Substitutions in an antibody Fv modelled against a Bacillota (2Fe-2S) ferredoxin domain

The target was a (2Fe-2S) ferredoxin domain-containing protein from Bacillota, possibly just one domain of it: MVIQVCIGSACHLKGSYEVIQTLKGLIITHGLEKKVTLQSSFCLGICGKSVSIKVDDQVLSLKPDEVVDFFEKNVLEVING

The starting design was an antibody Fv: VH: QVQLVQSGAEVKKPGASVKVSCKASGYTFDINIMHWVRQAPGQGLEWMGRIEISVGITKYAPRLQDRVTMTRDTSTSTVYMELSSLRSEDTAVYYCASRFSRRDYWGQGTTVTVSS VL: DVVMTQSPLSLPVTLGQPASISCKSSQSLVNLLGRTLLNWFQQRPGQSPRRLIYQASNRAPGVPDRFSGSGSGTDFTLKISRVEAEDVGVYYCLQTLHLPKLFGQGTRLEIK

Predicted starting complex, target first:
């Protein structure tokens, strides 16, 4: 699984950093370093009020306070079954 | 062997609070999301909420969010669920549960009886 | 909130015969990656619940192959090909895509 987080534009400063740090912490704590690749990207094409992310081939928006729910339902449920 | 061991049964009066503990044992504390589920006598299962243990972030069922608090103590591998302003409808068996490596772990259940 | 509706609520079955339980969701249970976050649980009398099926159709470890799940989107079915005495209990569907996480009302399976 590859997760890319947008780090471009002024709207990402506080939100992108929190999303990256929370995802990184969750990946390490849940022991998923070999199954999940976290990357930053400047070019996801869309930057709104929320942080743009790409999961494999799907693009979505994610607020920092939504990261745990996203991780549970889209990472843990998929990888752990 | 992973186990979730809950605190003992409690009898409470309406308006009181109850705090149920759930201790993980038999492994390193790798269980990072703990759920609480309750079941009133003769009724179905109700999800109450969950806590992500590593960062302590909680999410509660809206019906309970004004009365429920979940906390953890990582040094003792224990999570807590506290329910305040108890009503007779809160009489139930309370379970902690987690999922790790495709396996589910459930506590033995804690019976809470609310009666006047 | 998502509404989860099970039918039937009571299911008397003759030993050795098949059983079928329906669960319907008011909203799609398909996540970002195309996985269906619908689970089936069994609760035997006096016991904690046990997961039988995850992601609509996958058997959990240690679950006999007489249990199978099917369906997509909003309509789901749990089947037991041949009911055994130890299958007595209450069966719940659980959706985990939407918050709050919600169980169906339960289906009580009994031997005639």
């Amino acid at each position: 699984m590859v997760i890319q987080v947008c780090i471009g534009s002024a709207c990402h400063l506080k939100g992108s950093y929190e999303v990256i740090q929370t995802l990184k912490g969750l990946i390490i704590t849940h022991g998923l370093e070999k199954k999940v690749t976290l990357q930053s990207s400047f070019c996801l094409g869309i930057c709104g009020k929320s942080v743009s992310i790409k999961v494999d081939d799907q693009v979505l928006s994610l607020k920092p306070d939504e990261v745990v729910d996203f991780f549970e339902k889209n990472v843990l449920e998929v990888i752990n079954g | 062997q992973v186990q979730l061991v809950q605190s003992g049964a409690e009898v409470k009066k309406p308006g009181a609070s109850v705090k149920v503990s759930c201790k993980a044992s038999g492994y390193t504390f790798d269980i990072n999301i703990m759920h609480w589920v309750r079941q009133a006598p003769g009724q179905g299962l109700e999800w109450m909420g969950r806590i992500e243990i590593s960062v302590g972030i909680t999410k509660y069922a809206p019906r309970l969010q004004d009365r429920v608090t979940m906390t953890r103590d990582t040094s003792t591998s224990t999570v807590y669920m506290e329910l305040s302003s108890l009503r007779s409808e809160d009489t139930a068996v309370y379970y902690c549960a987690s999922r790790f490596s495709r396996r589910d772990y459930w506590g033995q259940g804690t019976t809470v009886t609310v009666s006047s | 909130d998502v509404v989860m509706t099970q039918s039937p609520l009571s299911l008397p079955v003759t030993l050795g015969q098949p059983a079928s339980i329906s669960c319907k969701s008011s909203q799609s249970l398909v996540n970002l990656l195309g996985r269906t976050l619908l689970n089936w649980f069994q609760q035997r009398p006096g016991q904690s619940p046990r997961r039988l099926i995850y992601q609509a159709s996958n058997r959990a470890p240690g679950v006999p192959d007489r249990f199978s799940g099917s369906g997509s989107g909003t309509d789901f079915t749990l089947k037991i090909s041949r009911v055994e005495a130890e299958d007595v209990g209450v069966y719940y569907c659980l959706q985990t895509l939407h918050l709050p996480k919600l169980f169906g009302q339960g289906t009580r399976l009994e031997i005639k």

All structures and outcomes here came from prediction, and none was measured at the bench. H: and L: mark the binder's heavy and light chains, each numbered sequentially rather than by an antibody scheme. Unprefixed residues belong to the target.

The starting Fv lay across a mostly helical face. CDR-H1 and CDR-H2 covered Leu26, Thr29, His30 and Val68, while H:Arg50, H:Arg99 and L:Lys101 paired with the acidic Asp69, Glu72 and Glu77. CDR-L1 reached from Lys73 and Asn74 to the strand residues Val55, Gln58 and Leu60.

1. L:p.Asn31Asp, in CDR-L1, was expected to hurt binding badly. The asparagine had hydrogen-bonded to the Lys73 backbone, and the mutant could not be placed reliably on the target. Aspartate cannot donate a hydrogen bond to a carbonyl and brings negative charge to an acidic face, either of which might explain this.

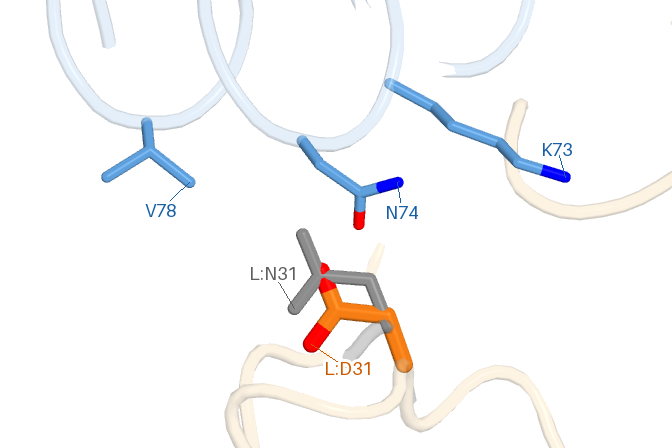
L:p.Asn31Asp laid onto the earlier pose by Lys73, Asn74 and Val78, with the old side chain gray, the new one orange and target residues blue. Throughout, dashed lines are the polar contacts of just the one model drawn; only those that persist from model to model count as bonds in the text.

2. L:p.Leu32Ile, the next position along, improved predicted binding and became the running best. Isoleucine stayed against Val55 and Asn74 but gave up Gln58, Leu60 and a backbone hydrogen bond to Asn74, while L:Leu99 met Asp69. These contacts did not readily explain the gain.

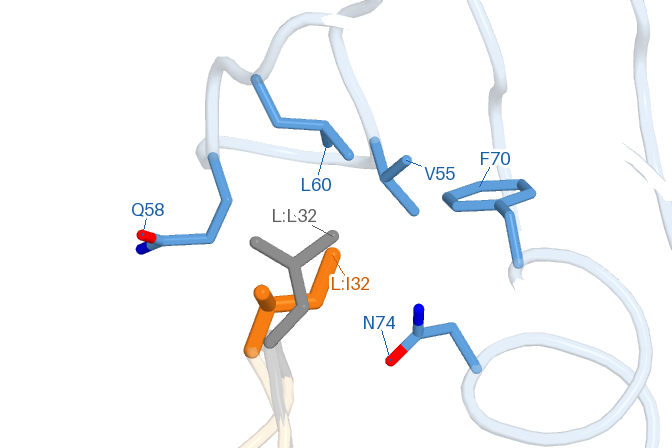
L:p.Leu32Ile with Val55, Gln58, Leu60 and Asn74.

3. L:p.Leu97Asn, in CDR-L3, was expected to help and was carried forward. Leucine had only grazed Lys73, whereas the new residue hydrogen-bonded to it through its own backbone. L:Gln55 also gained a bond to Glu77. A polar residue may sit more comfortably beside this lysine.

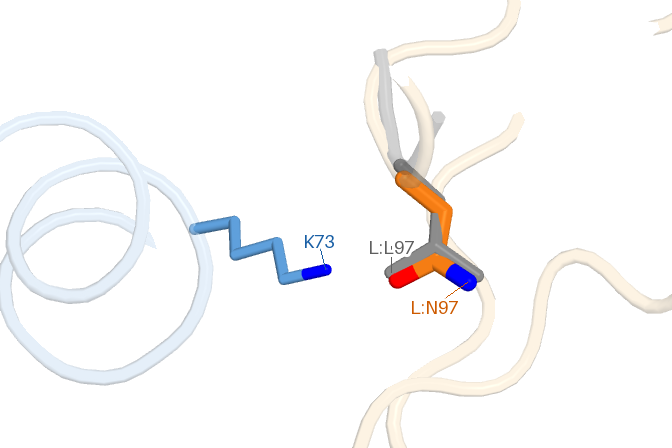
L:p.Leu97Asn with Lys73.

4. With H:p.Glu52Asp in CDR-H2, predicted binding was sharply reduced. Glutamate had rested on Leu26 and Val68 and hydrogen-bonded to His30, but aspartate kept only Val68. The charge was the same, so the shorter reach was the likely cause.

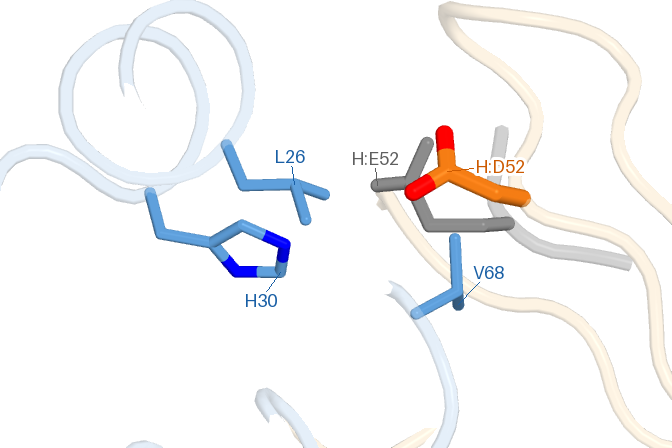
H:p.Glu52Asp with Leu26, His30 and Val68.

5. The mutant combining H:p.Glu52Tyr and L:p.Asn31Gly was expected to be a much weaker binder. Tyrosine lay against Leu26, His30, Val68 and Glu72 without bonding to His30. Glycine lost the hydrogen bonds that L:Asn31 made to Lys73 and Asn74 in the running best. Either substitution could have been responsible.

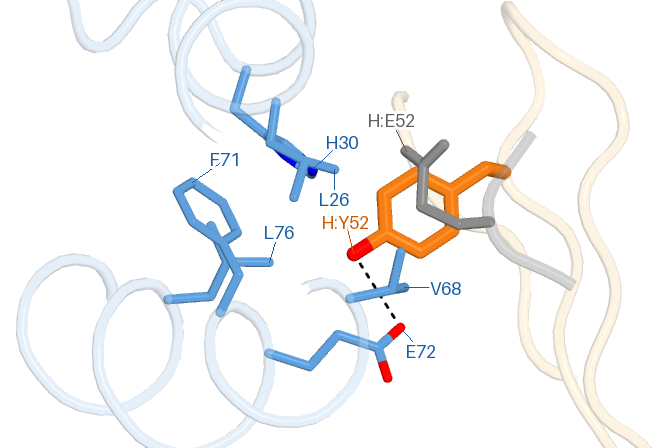
H:p.Glu52Tyr with Leu26, His30, Val68 and Glu72.

6. L:p.Asn31Gln left predicted binding essentially unchanged and was not kept. Glutamine preserved the hydrogen bonds to the Lys73 backbone and Asn74, suggesting that the neutral amide mattered more than its exact length.

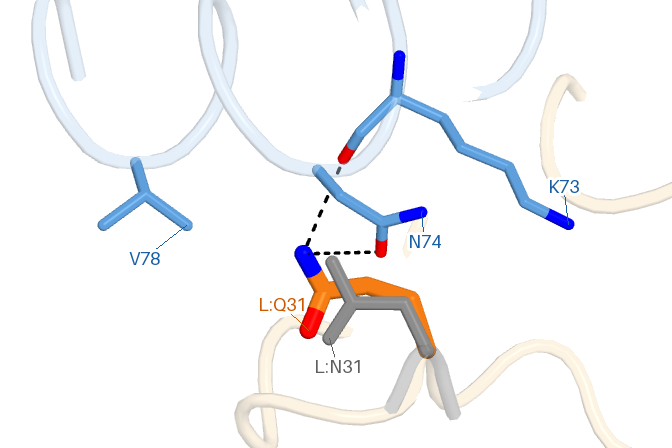
L:p.Asn31Gln with Lys73, Asn74 and Val78.

7. H:p.Glu52Gln was expected to hurt considerably. Despite matching glutamate in length, glutamine lost Leu26 and the His30 hydrogen bond, retaining only Val68. Together with the aspartate mutant, this implied that both the carboxylate and its reach were needed.

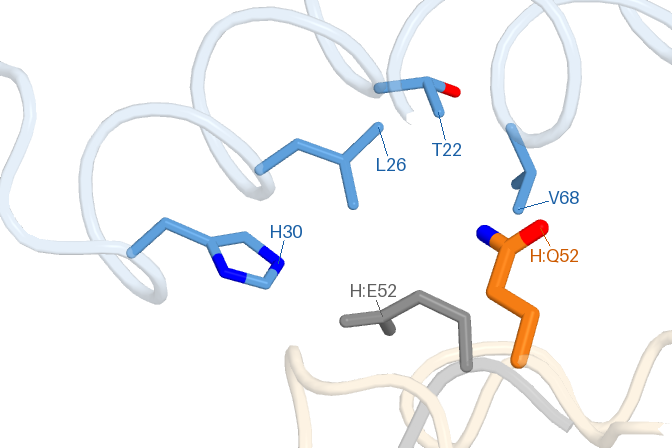
H:p.Glu52Gln with Leu26, His30 and Val68.

8. H:p.Ile31Ser, in CDR-H1, made little difference to predicted binding, and the running best stood. Isoleucine had leaned on Thr29 and His30, with a backbone hydrogen bond to the latter, while serine merely brushed them. Those contacts appeared dispensable.

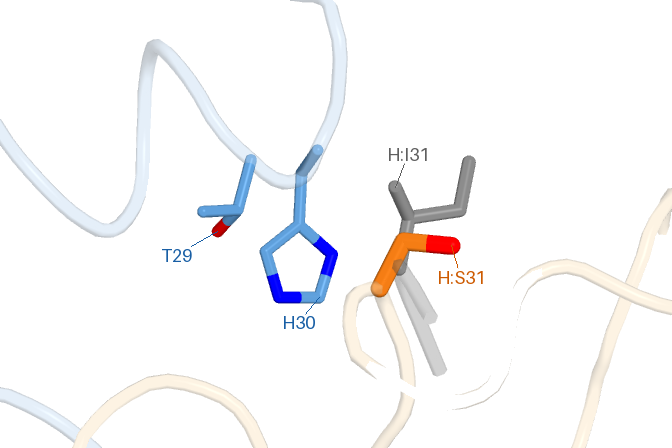
H:p.Ile31Ser with Thr29 and His30.

9. Pairing L:p.Gln55Asn in CDR-L2 with L:p.Lys101His in CDR-L3 greatly reduced predicted binding. The shorter asparagine lost the hydrogen bonds to Glu77, and histidine lost the salt bridge to Glu72. Across the interface, H:Glu52 no longer bonded to His30. The two substitutions could not be judged separately.

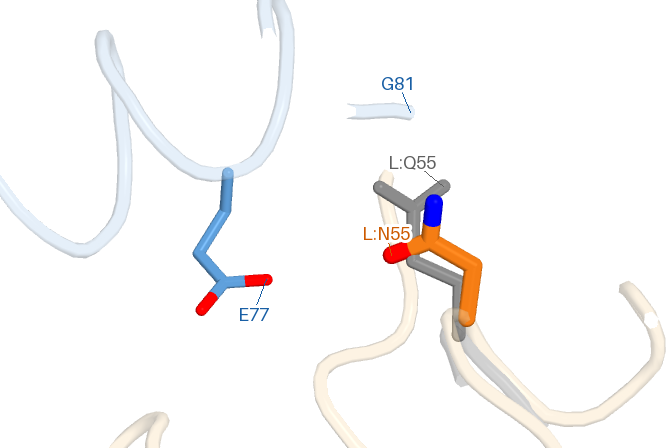
L:p.Gln55Asn with Glu77 and Gly81.

10. H:p.Ile33Tyr in CDR-H1, together with L:p.Asn31Asp, gave a mutant expected to bind far more weakly. The pose shifted: tyrosine met Leu76, Glu77 and Asn80 where isoleucine had touched Glu72, and aspartate lost the bonds to Lys73 and Asn74. Since the aspartate had already fared badly alone, the tyrosine's own effect remained unclear.

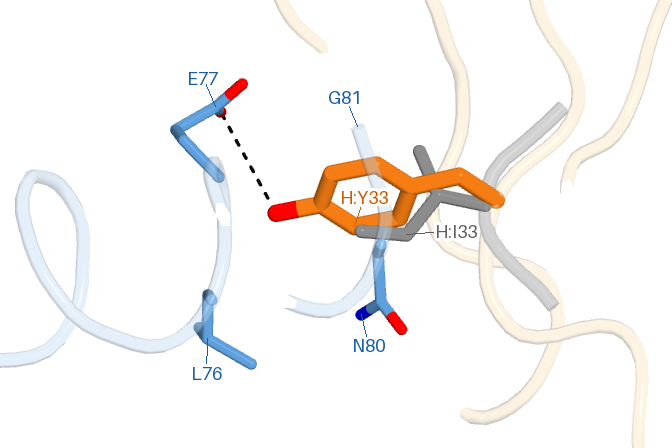
H:p.Ile33Tyr with Leu76, Glu77 and Asn80, the old binder laid onto the new pose.

11. Predicted binding held level with H:p.Ile33Met, which was not retained. Methionine kept the contact with Glu72 and extended to Val68. A flexible nonpolar side chain seemed to fit here without adding much.

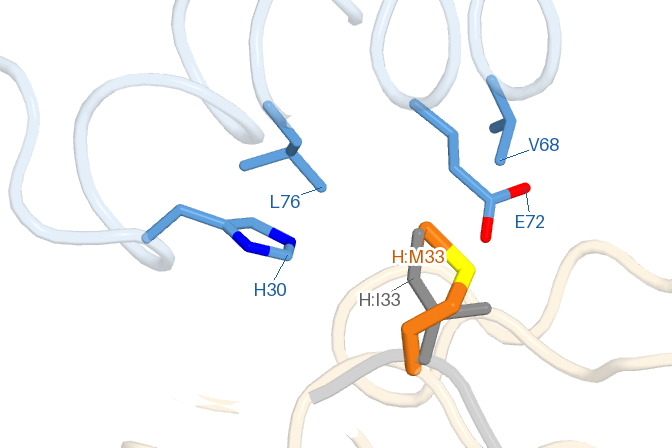
H:p.Ile33Met with Val68 and Glu72.

12. L:p.Leu37Pro in CDR-L1 plus L:p.Lys101Val was expected to hurt severely. Leucine had lain against Lys73 and Glu77, and lysine had paired with Glu72, but the mutant gave no dependable pose. Proline may have distorted the loop, the lost charge may have mattered, or both.

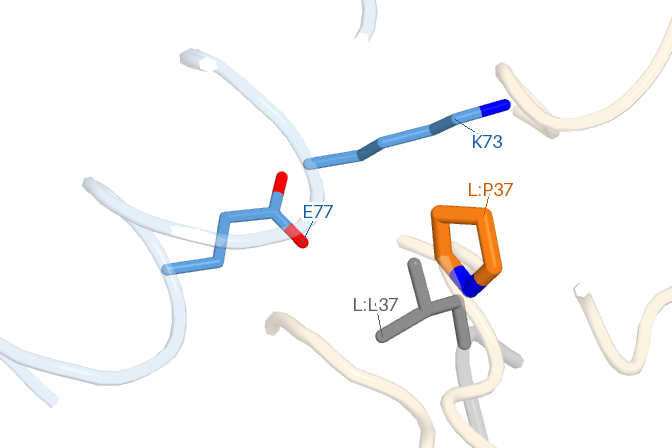
L:p.Leu37Pro with Lys73 and Glu77.

13. H:p.Val55Met with H:p.Lys59Arg, both in CDR-H2, was expected to be a stronger binder and became the running best. Both original residues had made only marginal contact. Methionine settled onto Thr22, Gly25 and Leu26, while arginine formed a salt bridge with Asp69 and a hydrogen bond to the Asp65 backbone. Longer reach plausibly helped at either position, but neither was tested alone.

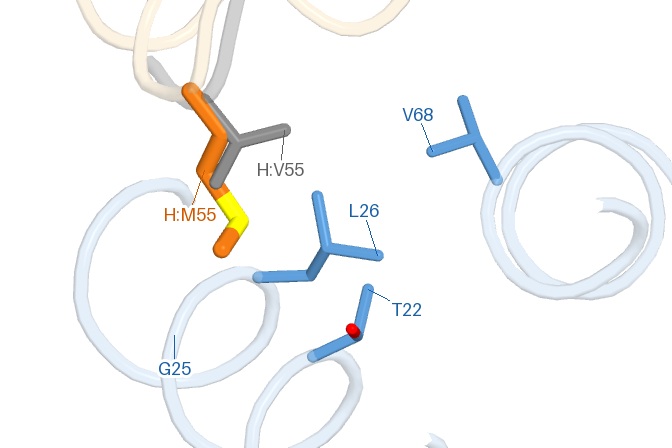
H:p.Val55Met with Thr22, Gly25 and Leu26.

14. H:p.Arg102Phe, in CDR-H3, was expected neither to help nor to hurt and was set aside. The ring lay over Asn80 and Gly81, replacing a hydrogen bond to the Asn80 backbone, and H:Arg99 lost its bond to Gly81. The target's C-terminal end seemed to accept either polar or nonpolar contact.

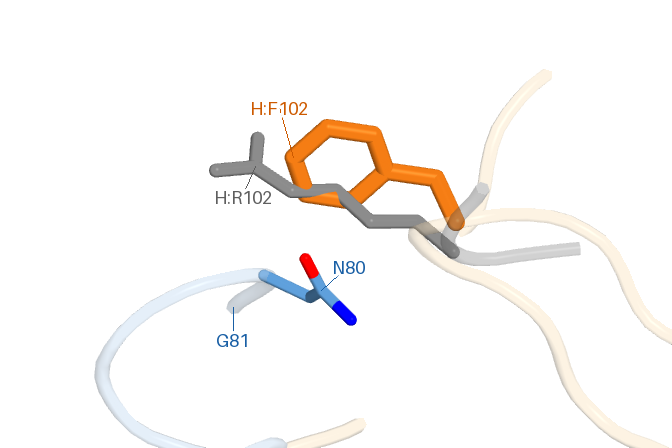
H:p.Arg102Phe with Asn80 and Gly81.

15. The combination of H:p.Ile31Thr and H:p.Ile57Tyr left predicted binding about where it was, so neither was kept. Threonine bonded to Thr29 in place of His30, and tyrosine spread from Val68 onto Pro64 and Asp65. Meanwhile H:Ser54 lost Thr29 and H:Glu52 lost Leu26, which may have offset the gains.

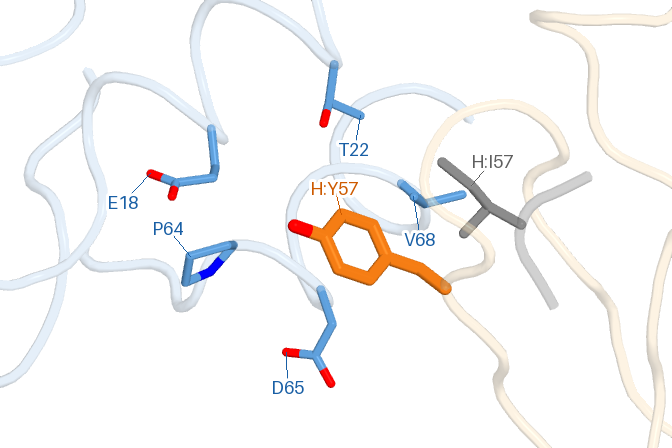
H:p.Ile57Tyr with Pro64, Asp65 and Val68.

16. Predicted binding fell steeply when H:p.Arg99Trp in CDR-H3 was combined with L:p.Leu37Gly. Arginine had paired with Glu77 and bonded to the Gly81 backbone, and leucine had covered Lys73 and Glu77. Neither replacement held a lasting contact, and L:Gln55 also lost a bond to Glu77. Weakened contact around Glu77 was a plausible cause, though not attributable to one substitution.

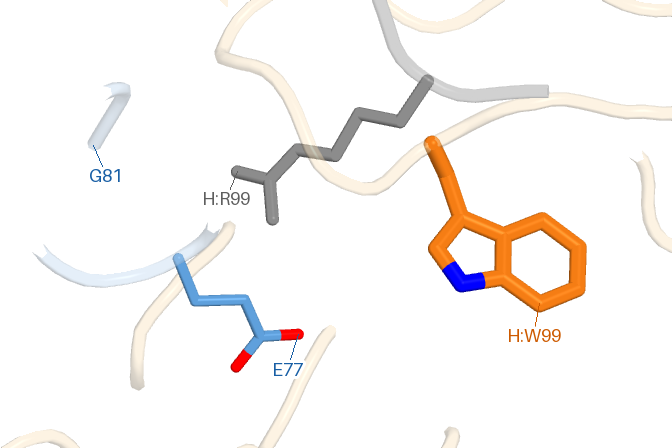
H:p.Arg99Trp with Glu77 and Gly81.

17. L:p.Leu33Trp, in CDR-L1, was expected to bind about as well as the running best and did not replace it. Tryptophan retained Val55 and Val78, added Met1 and Asp56, and bonded to the Asn74 backbone, while L:Asn31 lost its bond to Asn74. There was apparently room for bulk, but no net reward.

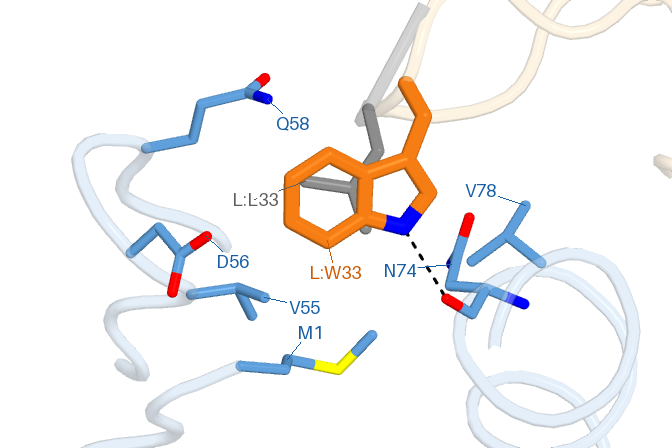
L:p.Leu33Trp with Met1, Val55, Asp56, Asn74 and Val78.

18. L:p.Asn31His reduced predicted binding, though less drastically than aspartate had. Histidine still bonded to Asn74 but only rested against Lys73, and neighboring L:Ile32 lost Val55 and Asn74. This again pointed to the Lys73 backbone bond, which only the two amides had been seen to make.

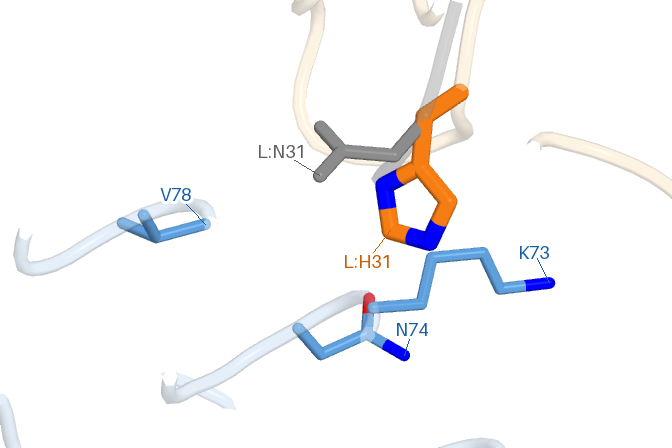
L:p.Asn31His with Lys73, Asn74 and Val78.

The overall best was mutant 13, carrying L:p.Leu32Ile, L:p.Leu97Asn, H:p.Val55Met and H:p.Lys59Arg. Its interface was modelled with confidence, and it was expected to be a much stronger binder than the starting design.

Final design: VH: QVQLVQSGAEVKKPGASVKVSCKASGYTFDINIMHWVRQAPGQGLEWMGRIEISMGITRYAPRLQDRVTMTRDTSTSTVYMELSSLRSEDTAVYYCASRFSRRDYWGQGTTVTVSS VL: DVVMTQSPLSLPVTLGQPASISCKSSQSLVNILGRTLLNWFQQRPGQSPRRLIYQASNRAPGVPDRFSGSGSGTDFTLKISRVEAEDVGVYYCLQTNHLPKLFGQGTRLEIK

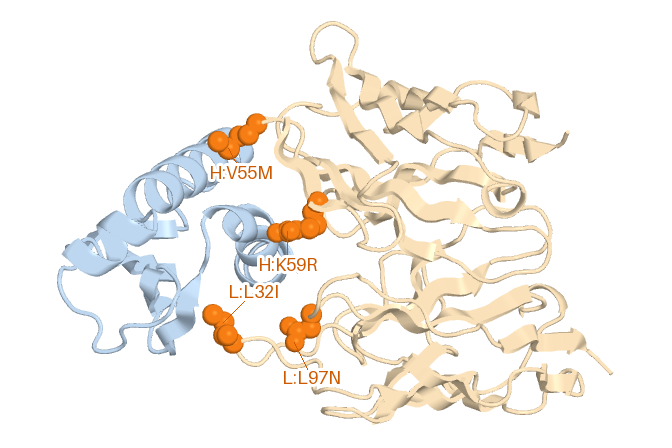
The whole final complex, with the target pale blue, the binder pale orange and side chains that differ from the start as orange spheres.

For this target, the predictions favored two precise polar contacts: glutamate at H:52 reaching His30, and a neutral amide at L:31 bonding to the Lys73 backbone. They also favored meeting the acidic helical face with H:Arg50, H:Arg59, H:Arg99 and L:Lys101, supported by L:Gln55 and L:Leu37 at Glu77, although the evidence there came from paired substitutions or from contacts alone. Isoleucine at L:32 and asparagine at L:97 each improved predicted binding, as did methionine at H:55 together with arginine at H:59. H:31, H:33, H:102 and L:33 tolerated other side chains, but extra contact there brought no predicted gain. The changes to avoid were shortening or neutralizing H:Glu52, replacing the L:31 amide with an acid or a ring, and stripping away the partners of Glu72 and Glu77.